# Nanobody mutations against a Herbaspirillum helix-hairpin-helix protein

Target, a helix-hairpin-helix domain-containing protein from Herbaspirillum (possibly one domain of it): MQTTRFSPAEHAQLRMLPGVGEGLVRRLERCGIASLAELARLDTVALTARLALANCSHCWETSPKARRLAEAVIGLAQRHAAAI

Starting binder, a 125-residue nanobody (VHH): EVQLVESGGGLVQPGGSLRLSCAASGVTGPIKLMGWFRQAPGKGREFVATHINFNGADRTNYADSVKGRFTISRDNAGNSVYLQMNSLRAEDTAVYYCLFIIQSSSGVLRFDDYWGQGTQVTVSS

Folding the sequences together gives this model.
Amino acid sequence: MQTTRFSPAEHAQLRMLPGVGEGLVRRLERCGIASLAELARLDTVALTARLALANCSHCWETSPKARRLAEAVIGLAQRHAAAI
Amino acid sequence: EVQLVESGGGLVQPGGSLRLSCAASGVTGPIKLMGWFRQAPGKGREFVATHINFNGADRTNYADSVKGRFTISRDNAGNSVYLQMNSLRAEDTAVYYCLFIIQSSSGVLRFDDYWGQGTQVTVSS
């Protein structure tokens, strides 16, 4: 059995974003996103749909907060990819 | 190769009804999410409805603006998703896109997102 997680460095970078806690990072992992490279390829609408897969207790698809968080994590990932 | 085809759009009067269909072909893994999104002229794409069948948690969710008027459903085989749209309003005018999130054959936690080409819904008197 294998689990997929962000590396410790990637996890730390995500957690520096306002509003990004351990819960959001775990939700990303549960929906199959466990690297900044993967995250950089998603658009905001697709990411909010992905986050709904992991737990349906919140209306992630309609939440302005979720949209802003999705934009923030994707932006971080894209900047990280560009910093080669 | 996975392909999605939407159908069922058209021109309808306010208060009318339409039923959208989205059929997937070439599916090689479990379909985890089927959803409907829409984009009005000059606006970003927005959520309409989702059906999630992950870990036995069969759930639907709707945008507040369509709740009570729209119903998402799927066929028994699970490769088609539908959107029944009742009591249509002018603000429902948009291109409607279906989204399937399908588990990739390359891994248990690997998913791919597939979008349809879009179908126009116009609500006008």
């Amino acid at each position: 059995m294998q689990t997929t997680r962000f590396s410790p460095a990637e996890h730390a970078q995500l957690r520096m974003l306002p509003g990004v806690g351990e819960g959001l990072v775990r939700r990303l992992e549960r929906c199959g996103i466990a690297s900044l490279a993967e995250l950089a390829r998603l658009d905001t609408v697709a990411l909010t749909a992905r986050l709904a897969l992991a737990n349906c207790s919140h209306c992630w698809e309609t939440s302005p907060k979720a949209r802003r968080l999705a934009e923030a994590v994707i932006g971080l990932a894209q900047r990280h990819a560009a910093a080669i | 190769e996975v392909q999605l085809v939407e159908s069922g759009g058209g021109l309808v009067q306010p208060g009318g009804s339409l039923r959208l269909s989205c059929a997937a072909s070439g599916v090689t893994g479990p379909i985890k999410l089927m959803g409907w999104f829409r984009q009005a002229p000059g606006k970003g794409r927005e959520f309409v409805a989702t059906h999630i069948n992950f870990n036995g948690a069969d759930r639907t969710n709707y945008a507040d603006s369509v709740k009570g008027r729209f119903t998402i459903s799927r066929d028994n085989a699970g490769n088609s998703v539908y959107l029944q749209m009742n009591s249509l309003r002018a603000e429902d005018t948009a291109v409607y896109y279906c989204l399937f999130i399908i588990q990739s054959s390359s891994g248990v936690l690997r998913f791919d997102d597939y979008w349809g080409q879009g179908t126009q819904v116009t609500v006008s008197s």

The site spans the target's N-terminus, the region from Glu29 to Glu38, and a stretch of helix and loop from Leu42 to Arg67, with both hydrophobic and charged side chains. Numbering is sequential along each chain and follows no antibody scheme.

All structures and binding effects here are computed rather than measured, and they may be mistaken. Each design is built on, and compared with, the best one so far, called the template. The first template is the starting nanobody, which has no reliably modelled position on the target.

## p.Leu99Trp

The mutation p.Leu99Trp is predicted to destabilize the complex with the target. It puts a bulky indole in place of a leucine at the base of the binder's CDR3. Neither version docks convincingly, so no contact explains the difference.

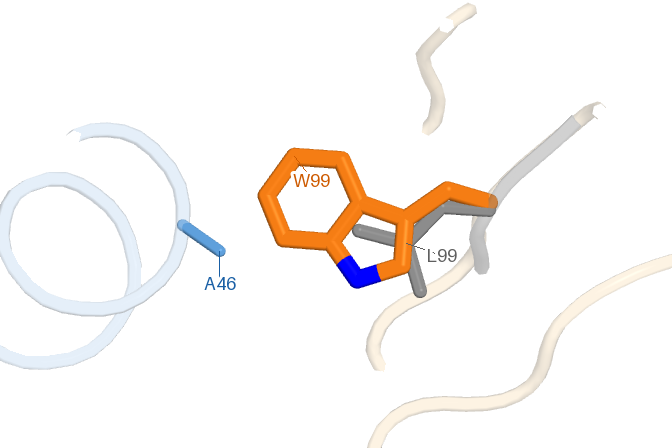
Close-up of p.Leu99Trp near target Ala46, with the old side chain in gray, the new one in orange and target residues in blue, and the old binder laid onto the new pose. Dashes in these pictures mark polar contacts in a single prediction; the discussion ignores those that don't recur across predictions.

## p.Leu99Ile + p.Leu109Pro

Carrying p.Leu99Ile + p.Leu109Pro, the binder is impaired in predicted binding relative to the template. Within CDR3, isoleucine moves a branch closer to the backbone, and proline removes a backbone hydrogen-bond donor. The placement stays uncertain, and the two effects cannot be separated.

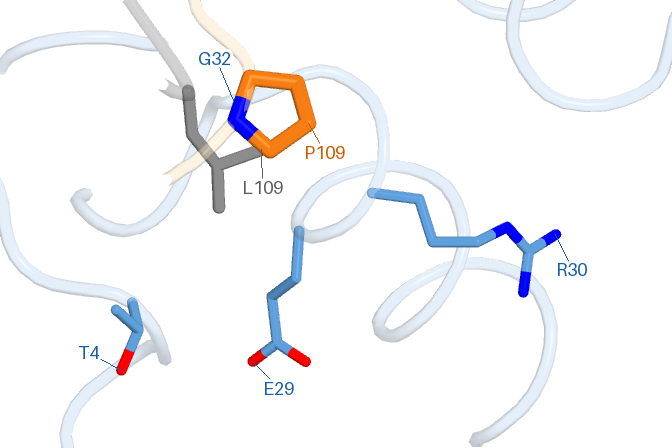
Close-up of p.Leu109Pro with target Thr4, Glu29, Arg30 and Gly32.

## p.Asp113Glu

For p.Asp113Glu, the computed outcome is negative for binding. This CDR3 mutation keeps the negative charge and lengthens the side chain by one methylene. Even a conservative exchange can matter, though without a dependable pose the reason is unknown.

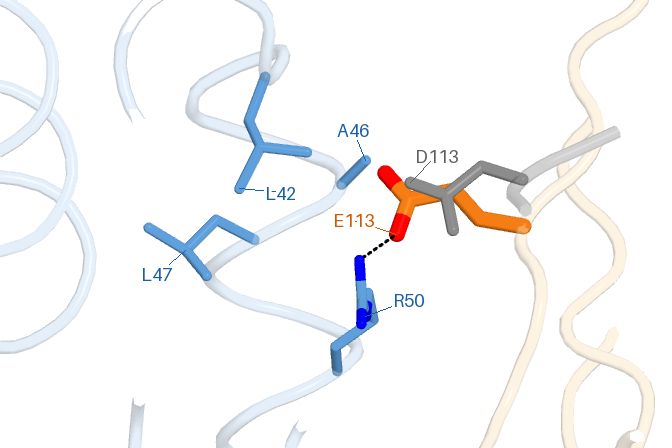
Close-up of p.Asp113Glu with target Leu42, Ala46, Leu47 and Arg50.

## p.Leu33Pro + p.Leu109Val

Applying p.Leu33Pro + p.Leu109Val is expected to yield a looser binder. Proline constrains the CDR1 backbone, and valine shortens a hydrophobic side chain in CDR3. The binder still finds no settled position, leaving no contacts to interpret. The starting sequence remains the template.

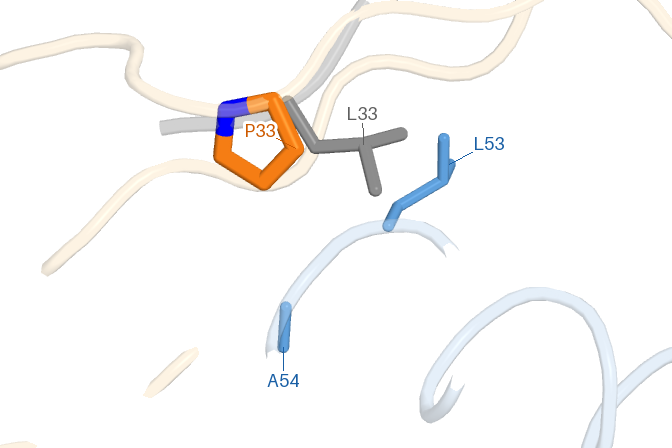
Close-up of p.Leu33Pro with target Leu53 and Ala54, the old binder laid onto the new pose.

## p.Phe54Trp

The p.Phe54Trp variant probably binds the target better, according to the prediction. A defined pose now appears, with the binder's Trp54, in CDR2, resting against target Asn55 and Cys56. The indole offers more surface than a phenyl ring, which may help seat the nanobody at this stage. This design becomes the template.

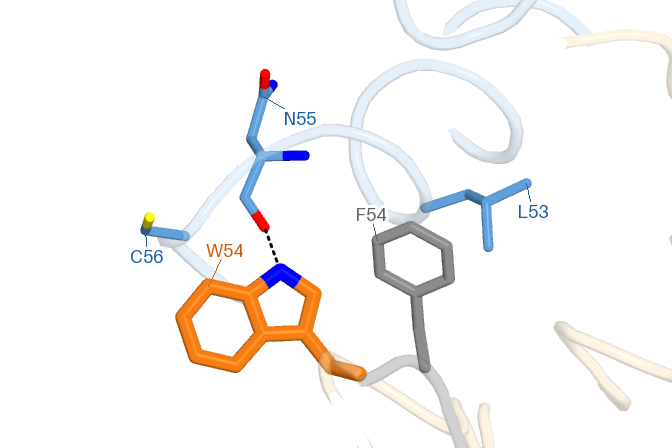
Close-up of p.Phe54Trp with target Leu53, Asn55 and Cys56, the old binder laid onto the new pose.

## p.Lys32Asp + p.Leu99Tyr

The pair p.Lys32Asp + p.Leu99Tyr strongly destabilizes the modelled complex. In the template, the binder's Lys32 in CDR1 lies against target Leu53, while its Leu99 grazes target Ala49. The variant loses its defined pose. Aspartate lacks lysine's long aliphatic stem for covering a leucine, and tyrosine may fit poorly where leucine sat; either could be responsible.

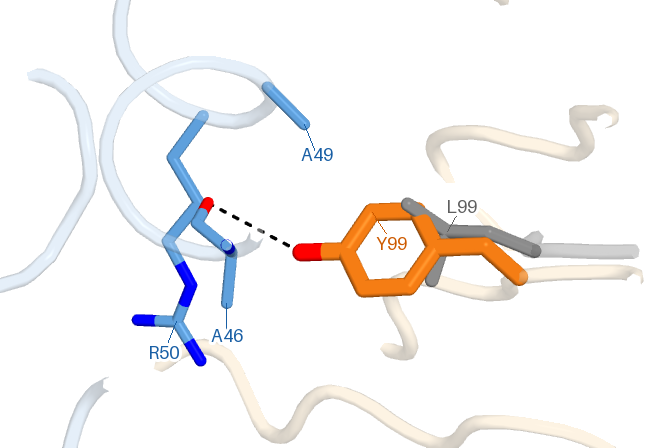
Close-up of p.Leu99Tyr with target Ala46, Ala49 and Arg50.

## p.Phe111Leu + p.Asp112Ser

With p.Phe111Leu + p.Asp112Ser, both in CDR3, predicted binding falls below that of the template. The binder's Phe111 packs against target Cys31 and Leu53, and its backbone hydrogen-bonds to target Arg50, which the neighboring Asp112 only brushes. The variant cannot be placed reliably. It gives up an aromatic ring and a negative charge near an arginine, and this design alone cannot say which matters.

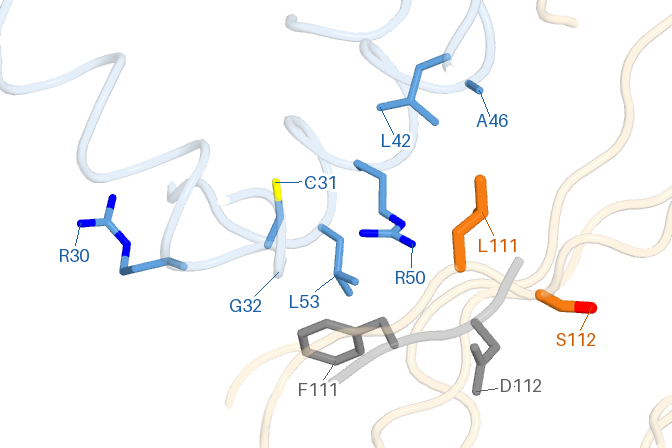
Close-up of p.Phe111Leu + p.Asp112Ser with target Cys31, Arg50 and Leu53, the variant laid onto the earlier design's pose.

## p.Gly107Lys + p.Arg110Lys

The computed effect of p.Gly107Lys + p.Arg110Lys is positive for binding. In the binder's CDR3, Gly107 has no lasting contact and Arg110 only skims target Thr3. After mutation, Lys107 makes a backbone-to-backbone hydrogen bond with target Gln2. Lys110 forms a salt bridge with target Glu38, lies against target Gly32 and hydrogen-bonds to its backbone.

Between them, the binder's Leu109 gains packing on target Met1 and its own backbone pairing with Gln2, while binder Arg59 loses a hydrogen bond to the backbone of target Cys56. CDR3 seems to settle along the target's N-terminus, perhaps helped by replacing a flexible glycine. The credit belongs to the pair, and both mutations enter the template.

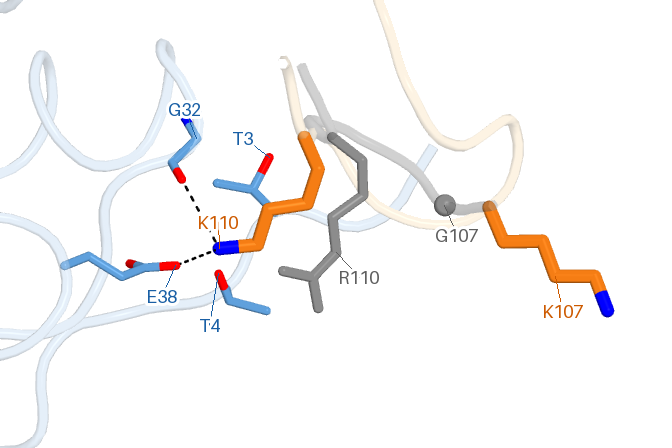
Close-up of p.Gly107Lys + p.Arg110Lys with target Thr3, Thr4, Gly32 and Glu38.

## p.Gly29Phe + p.Leu33Tyr

Introducing p.Gly29Phe + p.Leu33Tyr into CDR1 yields a tighter binder in the prediction. Binder position 29 has no stable target contact as either residue. Tyr33 keeps the leucine's packing on target Ala49 and Leu53, and also reaches target Glu61, touching it and forming a hydrogen bond.

This looks like an exchange of partners. The binder's Thr50 and Asn61 lose their hydrogen bonds to target Glu61, and Asn61 shifts from target Cys59 to His58. Tyrosine suits a hydrophobic patch bordered by a carboxylate, but an indirect effect of Phe29 cannot be excluded. Both mutations are carried forward.

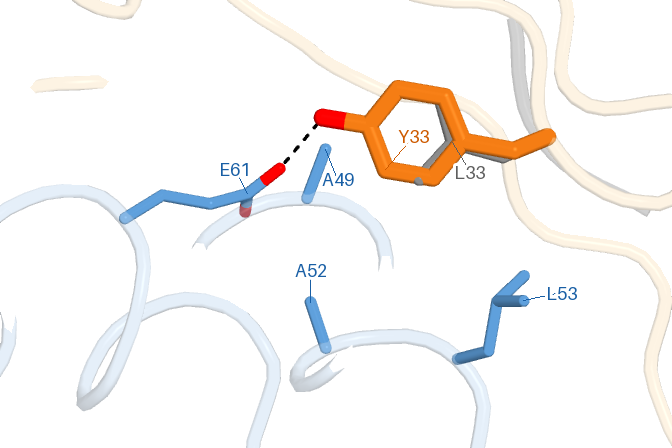
Close-up of p.Leu33Tyr with target Ala49, Ala52, Leu53 and Glu61.

## p.Thr50Val + p.Lys107Pro

The p.Thr50Val + p.Lys107Pro variant is predicted to bind worse. Binder position 50, in CDR2, has only marginal contact with target Glu61 before and after. Pro107 loses the backbone bond to target Gln2 and merely grazes Met1 and Gln2, consistent with proline's missing amide hydrogen and restricted geometry.

Binder Lys110 also loses its hydrogen bond to target Gly32, and binder Tyr33 and Asn61 lose packing on target Glu61 and His58, respectively. New packing of binder Arg45 on target Val45 apparently does not compensate. Proline is the likelier cause, but is not tested alone.

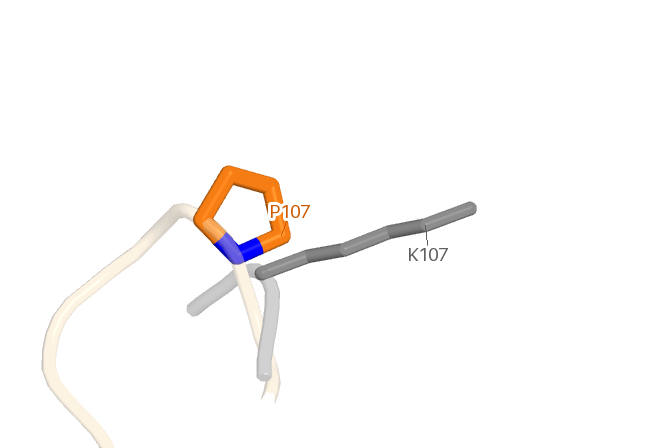
Close-up of p.Lys107Pro, with no target residue near enough to be drawn.

## p.Leu99Thr + p.Asp113Ser

Together, p.Leu99Thr + p.Asp113Ser greatly destabilize the predicted complex. The template's Asp113 lies against target Arg50 and forms a salt bridge with it, while its Leu99 lightly touches target Ala49. No dependable pose survives. Neutral serine cannot replace the ion pair, a plausible cause, although the smaller, polar threonine may contribute too.

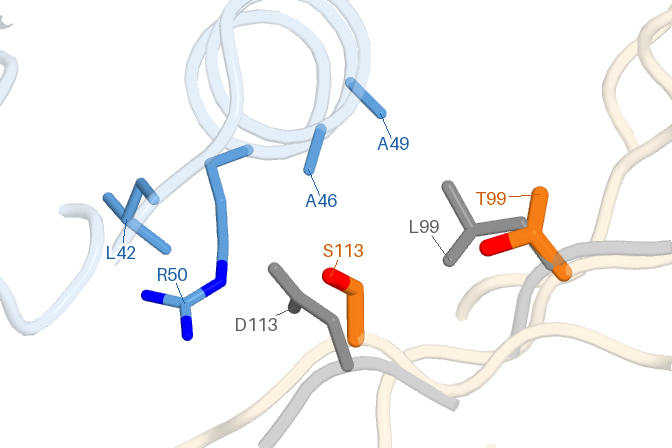
Close-up of p.Leu99Thr + p.Asp113Ser with target Leu42, Ala46, Ala49 and Arg50, the variant laid onto the earlier design's pose.

## p.Tyr33Thr + p.Arg59Asp

A binder carrying p.Tyr33Thr + p.Arg59Asp is severely impaired in computed binding. In the template, Tyr33 spans target Ala49, Leu53 and Glu61, and Arg59 in CDR2 hydrogen-bonds to the backbone of target Ala52. The variant's placement becomes uncertain. Threonine is probably too short to cover the same patch, and aspartate cannot donate to a backbone carbonyl as arginine can.

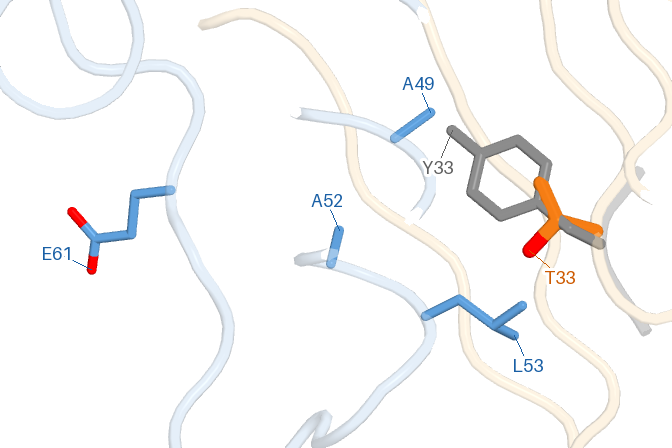
Close-up of p.Tyr33Thr with target Ala49, Ala52, Leu53 and Glu61.

## p.Ile101Gln + p.Val108Asp

For p.Ile101Gln + p.Val108Asp, the computed outcome is strongly negative for binding. The binder's Ile101 sits against target Ala49, Arg50 and Leu53, and its Val108 makes glancing contact with target Met1, Gln2 and Thr4. With both CDR3 residues made polar, the binder no longer docks reliably. Burying an amide against a largely nonpolar helix face may be costly, though the added charge could also interfere.

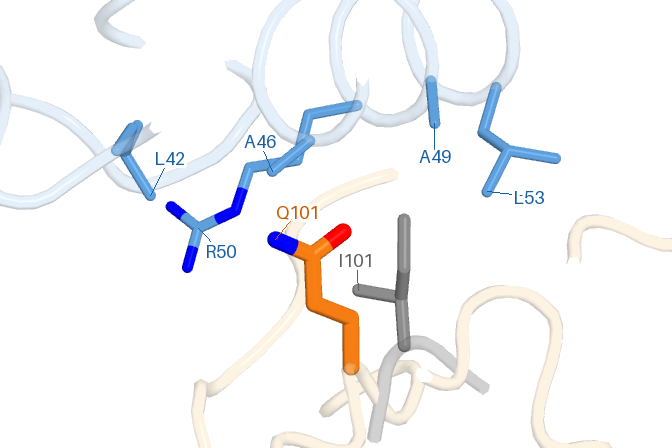
Close-up of p.Ile101Gln with target Ala46, Ala49, Arg50 and Leu53.

## p.Tyr33Glu + p.Phe111Trp

Applied to the template, p.Tyr33Glu + p.Phe111Trp gives a much looser predicted binder. The defined pose disappears, and with it the contacts of binder Tyr33 and the packing of binder Phe111 on target Cys31, Gly32 and Leu53. Glutamate would bring a negative charge to a hydrophobic patch beside target Glu61, and tryptophan may crowd the space that phenylalanine fills. Their shares of the loss are unresolved.

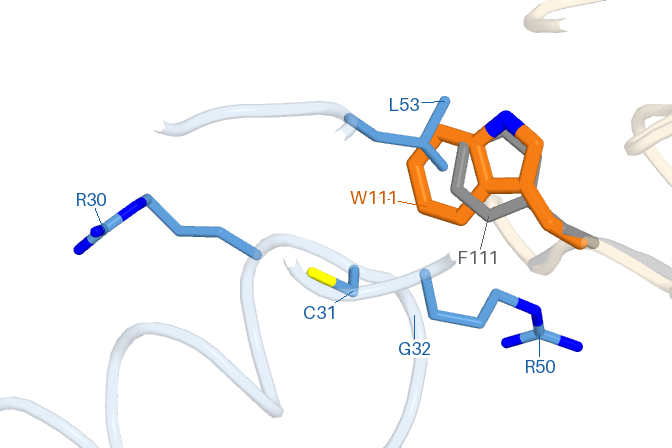
Close-up of p.Phe111Trp with target Cys31, Gly32, Arg50 and Leu53, the variant laid onto the earlier design's pose.

## p.Ile101Ala + p.Phe111Leu

The p.Ile101Ala + p.Phe111Leu variant is expected to bind far worse. In the template, both binder residues contact target Arg50 and Leu53; the variant has no trustworthy pose. The replacements are nonpolar but smaller, which suggests that too little side chain remains to cover this part of the helix.

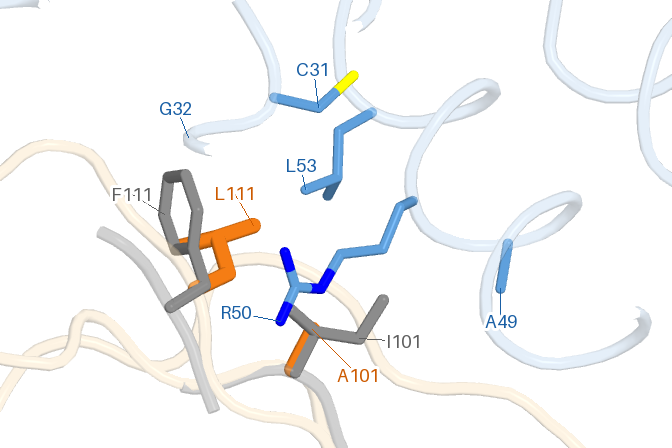
Close-up of p.Ile101Ala + p.Phe111Leu with target Cys31, Ala49, Arg50 and Leu53, the variant laid onto the earlier design's pose.

## p.Phe111Leu

On its own, p.Phe111Leu leaves the predicted stability of the complex about unchanged. The binder's Leu111 keeps the backbone hydrogen bond to target Arg50 and packs against that residue instead of Cys31, Gly32 and Leu53. Binder Lys110 loses its contacts with target Gly32, which binder Leu109 now touches. Binder Asp113 gains packing on target Ala46, and binder Trp115 a hydrogen bond to target Asp43.

These shifts appear to balance, and the template keeps Phe111. Since leucine is tolerated here, the preceding design's large loss points to p.Ile101Ala, at least alongside Leu111. The result also casts suspicion on p.Asp112Ser, though that was tried on an earlier template.

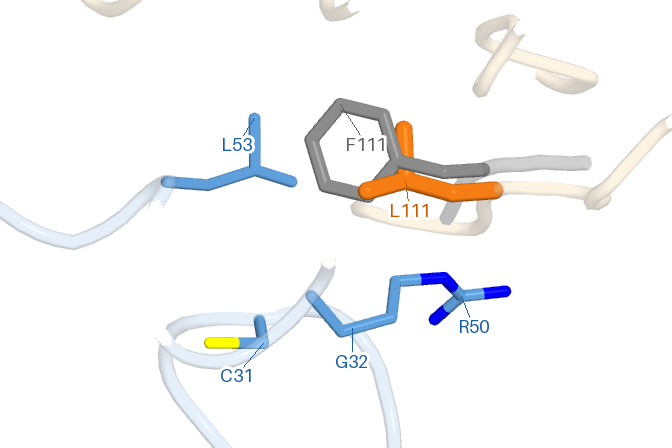
Close-up of p.Phe111Leu with target Cys31, Gly32, Arg50 and Leu53.

## p.Tyr33Leu + p.Trp54Phe

With p.Tyr33Leu + p.Trp54Phe, which restore two starting residues, modelled binding is essentially level with the template. Binder Leu33 still covers target Ala49 and Leu53 but lets go of Glu61, whose hydrogen bonds return to binder Thr50 and Asn61. Binder position 54 goes from touching target Leu53 and Ala54 to touching Leu53 and Asn55. Binder Asn61 moves from target His58 to Cys59, and binder Trp115 loses contact with target Val45.

Neither larger side chain appears essential in this background, perhaps because other residues now hold the pose and satisfy target Glu61. The template retains Tyr33 and Trp54.

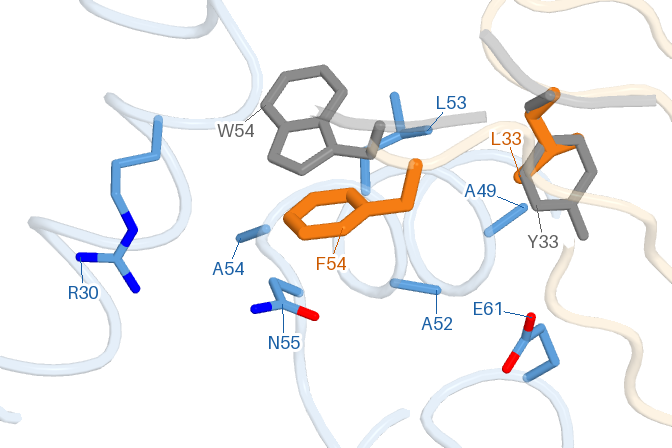
Close-up of p.Tyr33Leu + p.Trp54Phe with target Ala49, Leu53, Ala54, Asn55 and Glu61.

## p.Ser106Phe + p.Phe111Asn

The calculation for p.Ser106Phe + p.Phe111Asn comes out sharply negative for binding. The template's Ser106 only brushes target Met1, whereas its Phe111 is well seated against target Cys31, Gly32 and Leu53. The variant lacks a reliable pose. Given that leucine is accepted at position 111, asparagine's polarity is a more plausible problem than the missing ring, but a bulky Phe106 could also disturb CDR3.

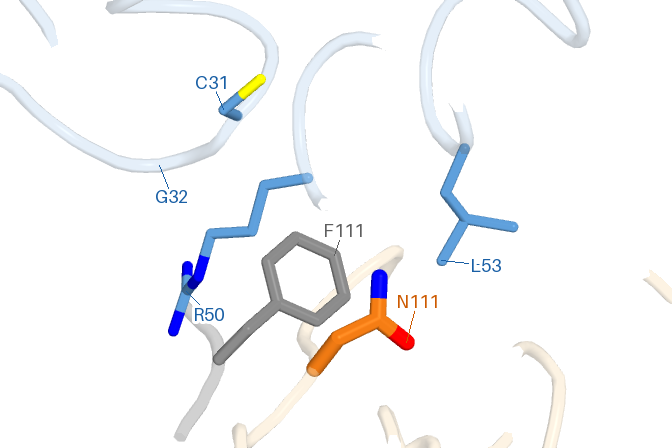
Close-up of p.Phe111Asn with target Cys31, Gly32, Arg50 and Leu53.

## p.Ile52Ala + p.Lys107Arg

Adding p.Ile52Ala + p.Lys107Arg yields a tighter predicted binder. In CDR2, the binder's Ile52 packs against target Ala52 and Leu53, while its alanine replacement only grazes Leu53. Binder Arg107 keeps the lysine's backbone pairing with target Gln2. Elsewhere, binder Asn61 moves from target His58 to Cys59, and binder Asp113 gains packing on target Ala46.

The mutated residues' own contacts do not explain the gain, although a smaller side chain might let the binder settle differently. Both mutations are kept.

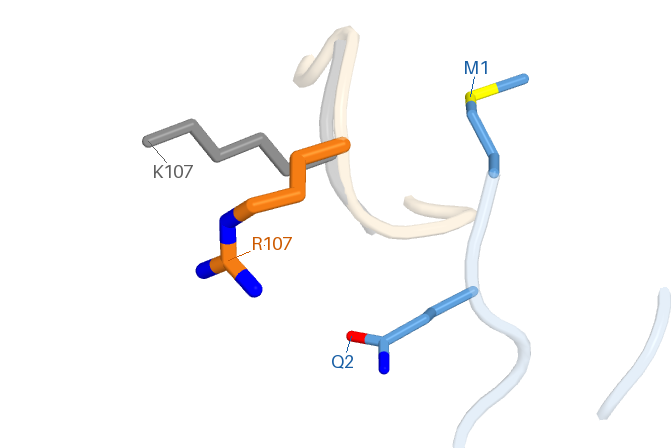
Close-up of p.Lys107Arg with target Met1 and Gln2.

## The best design

The best design carries p.Gly29Phe + p.Leu33Tyr + p.Ile52Ala + p.Phe54Trp + p.Gly107Arg + p.Arg110Lys. It is predicted to bind far better than the starting nanobody, and its interface is modelled with confidence.

Final sequence: EVQLVESGGGLVQPGGSLRLSCAASGVTFPIKYMGWFRQAPGKGREFVATHANWNGADRTNYADSVKGRFTISRDNAGNSVYLQMNSLRAEDTAVYYCLFIIQSSSRVLKFDDYWGQGTQVTVSS

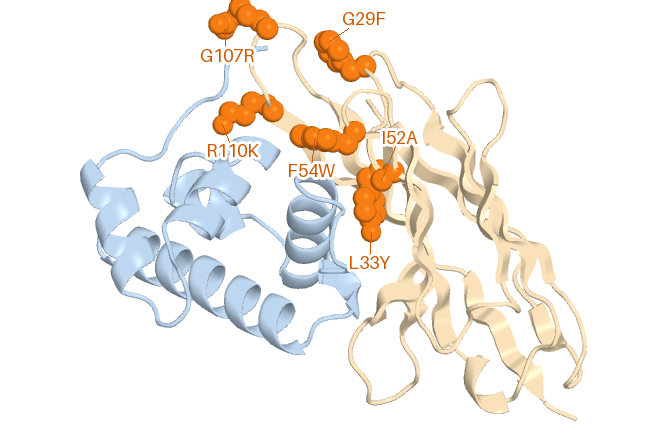
The whole final complex, with the target in pale blue, the binder in pale orange and side chains that differ from the start as orange spheres.

## What the target wants from a binder

The predictions favor hydrophobic cover over the target's helix face from Val45 to Leu53. Binder Ile101 is central, with Leu99, the stem of Lys32 and framework Phe37 and Trp115 around it. Binder position 33 takes tyrosine or leucine and position 54 tryptophan or phenylalanine, the smaller residues having been tolerated together in an established interface. Position 111 takes phenylalanine or leucine. Framework Phe47 extends the contact to target Glu61 and Thr62.

Around this core, the models favor complementary charges: binder Asp113 for target Arg50, and binder Lys110 for target Glu38, with further hydrogen bonds to target Thr4 and Gly32. They also favor backbone pairing of binder positions 107 and 109 with target Gln2, with lysine or arginine at 107 and leucine at 109.

The predictions argue against proline in that pairing segment, small or polar residues at binder position 101, short polar or acidic residues at 33, tryptophan or asparagine at 111, and replacing Leu99 or Asp113. Most of these warnings come from paired mutations, so they are less certain for any single position.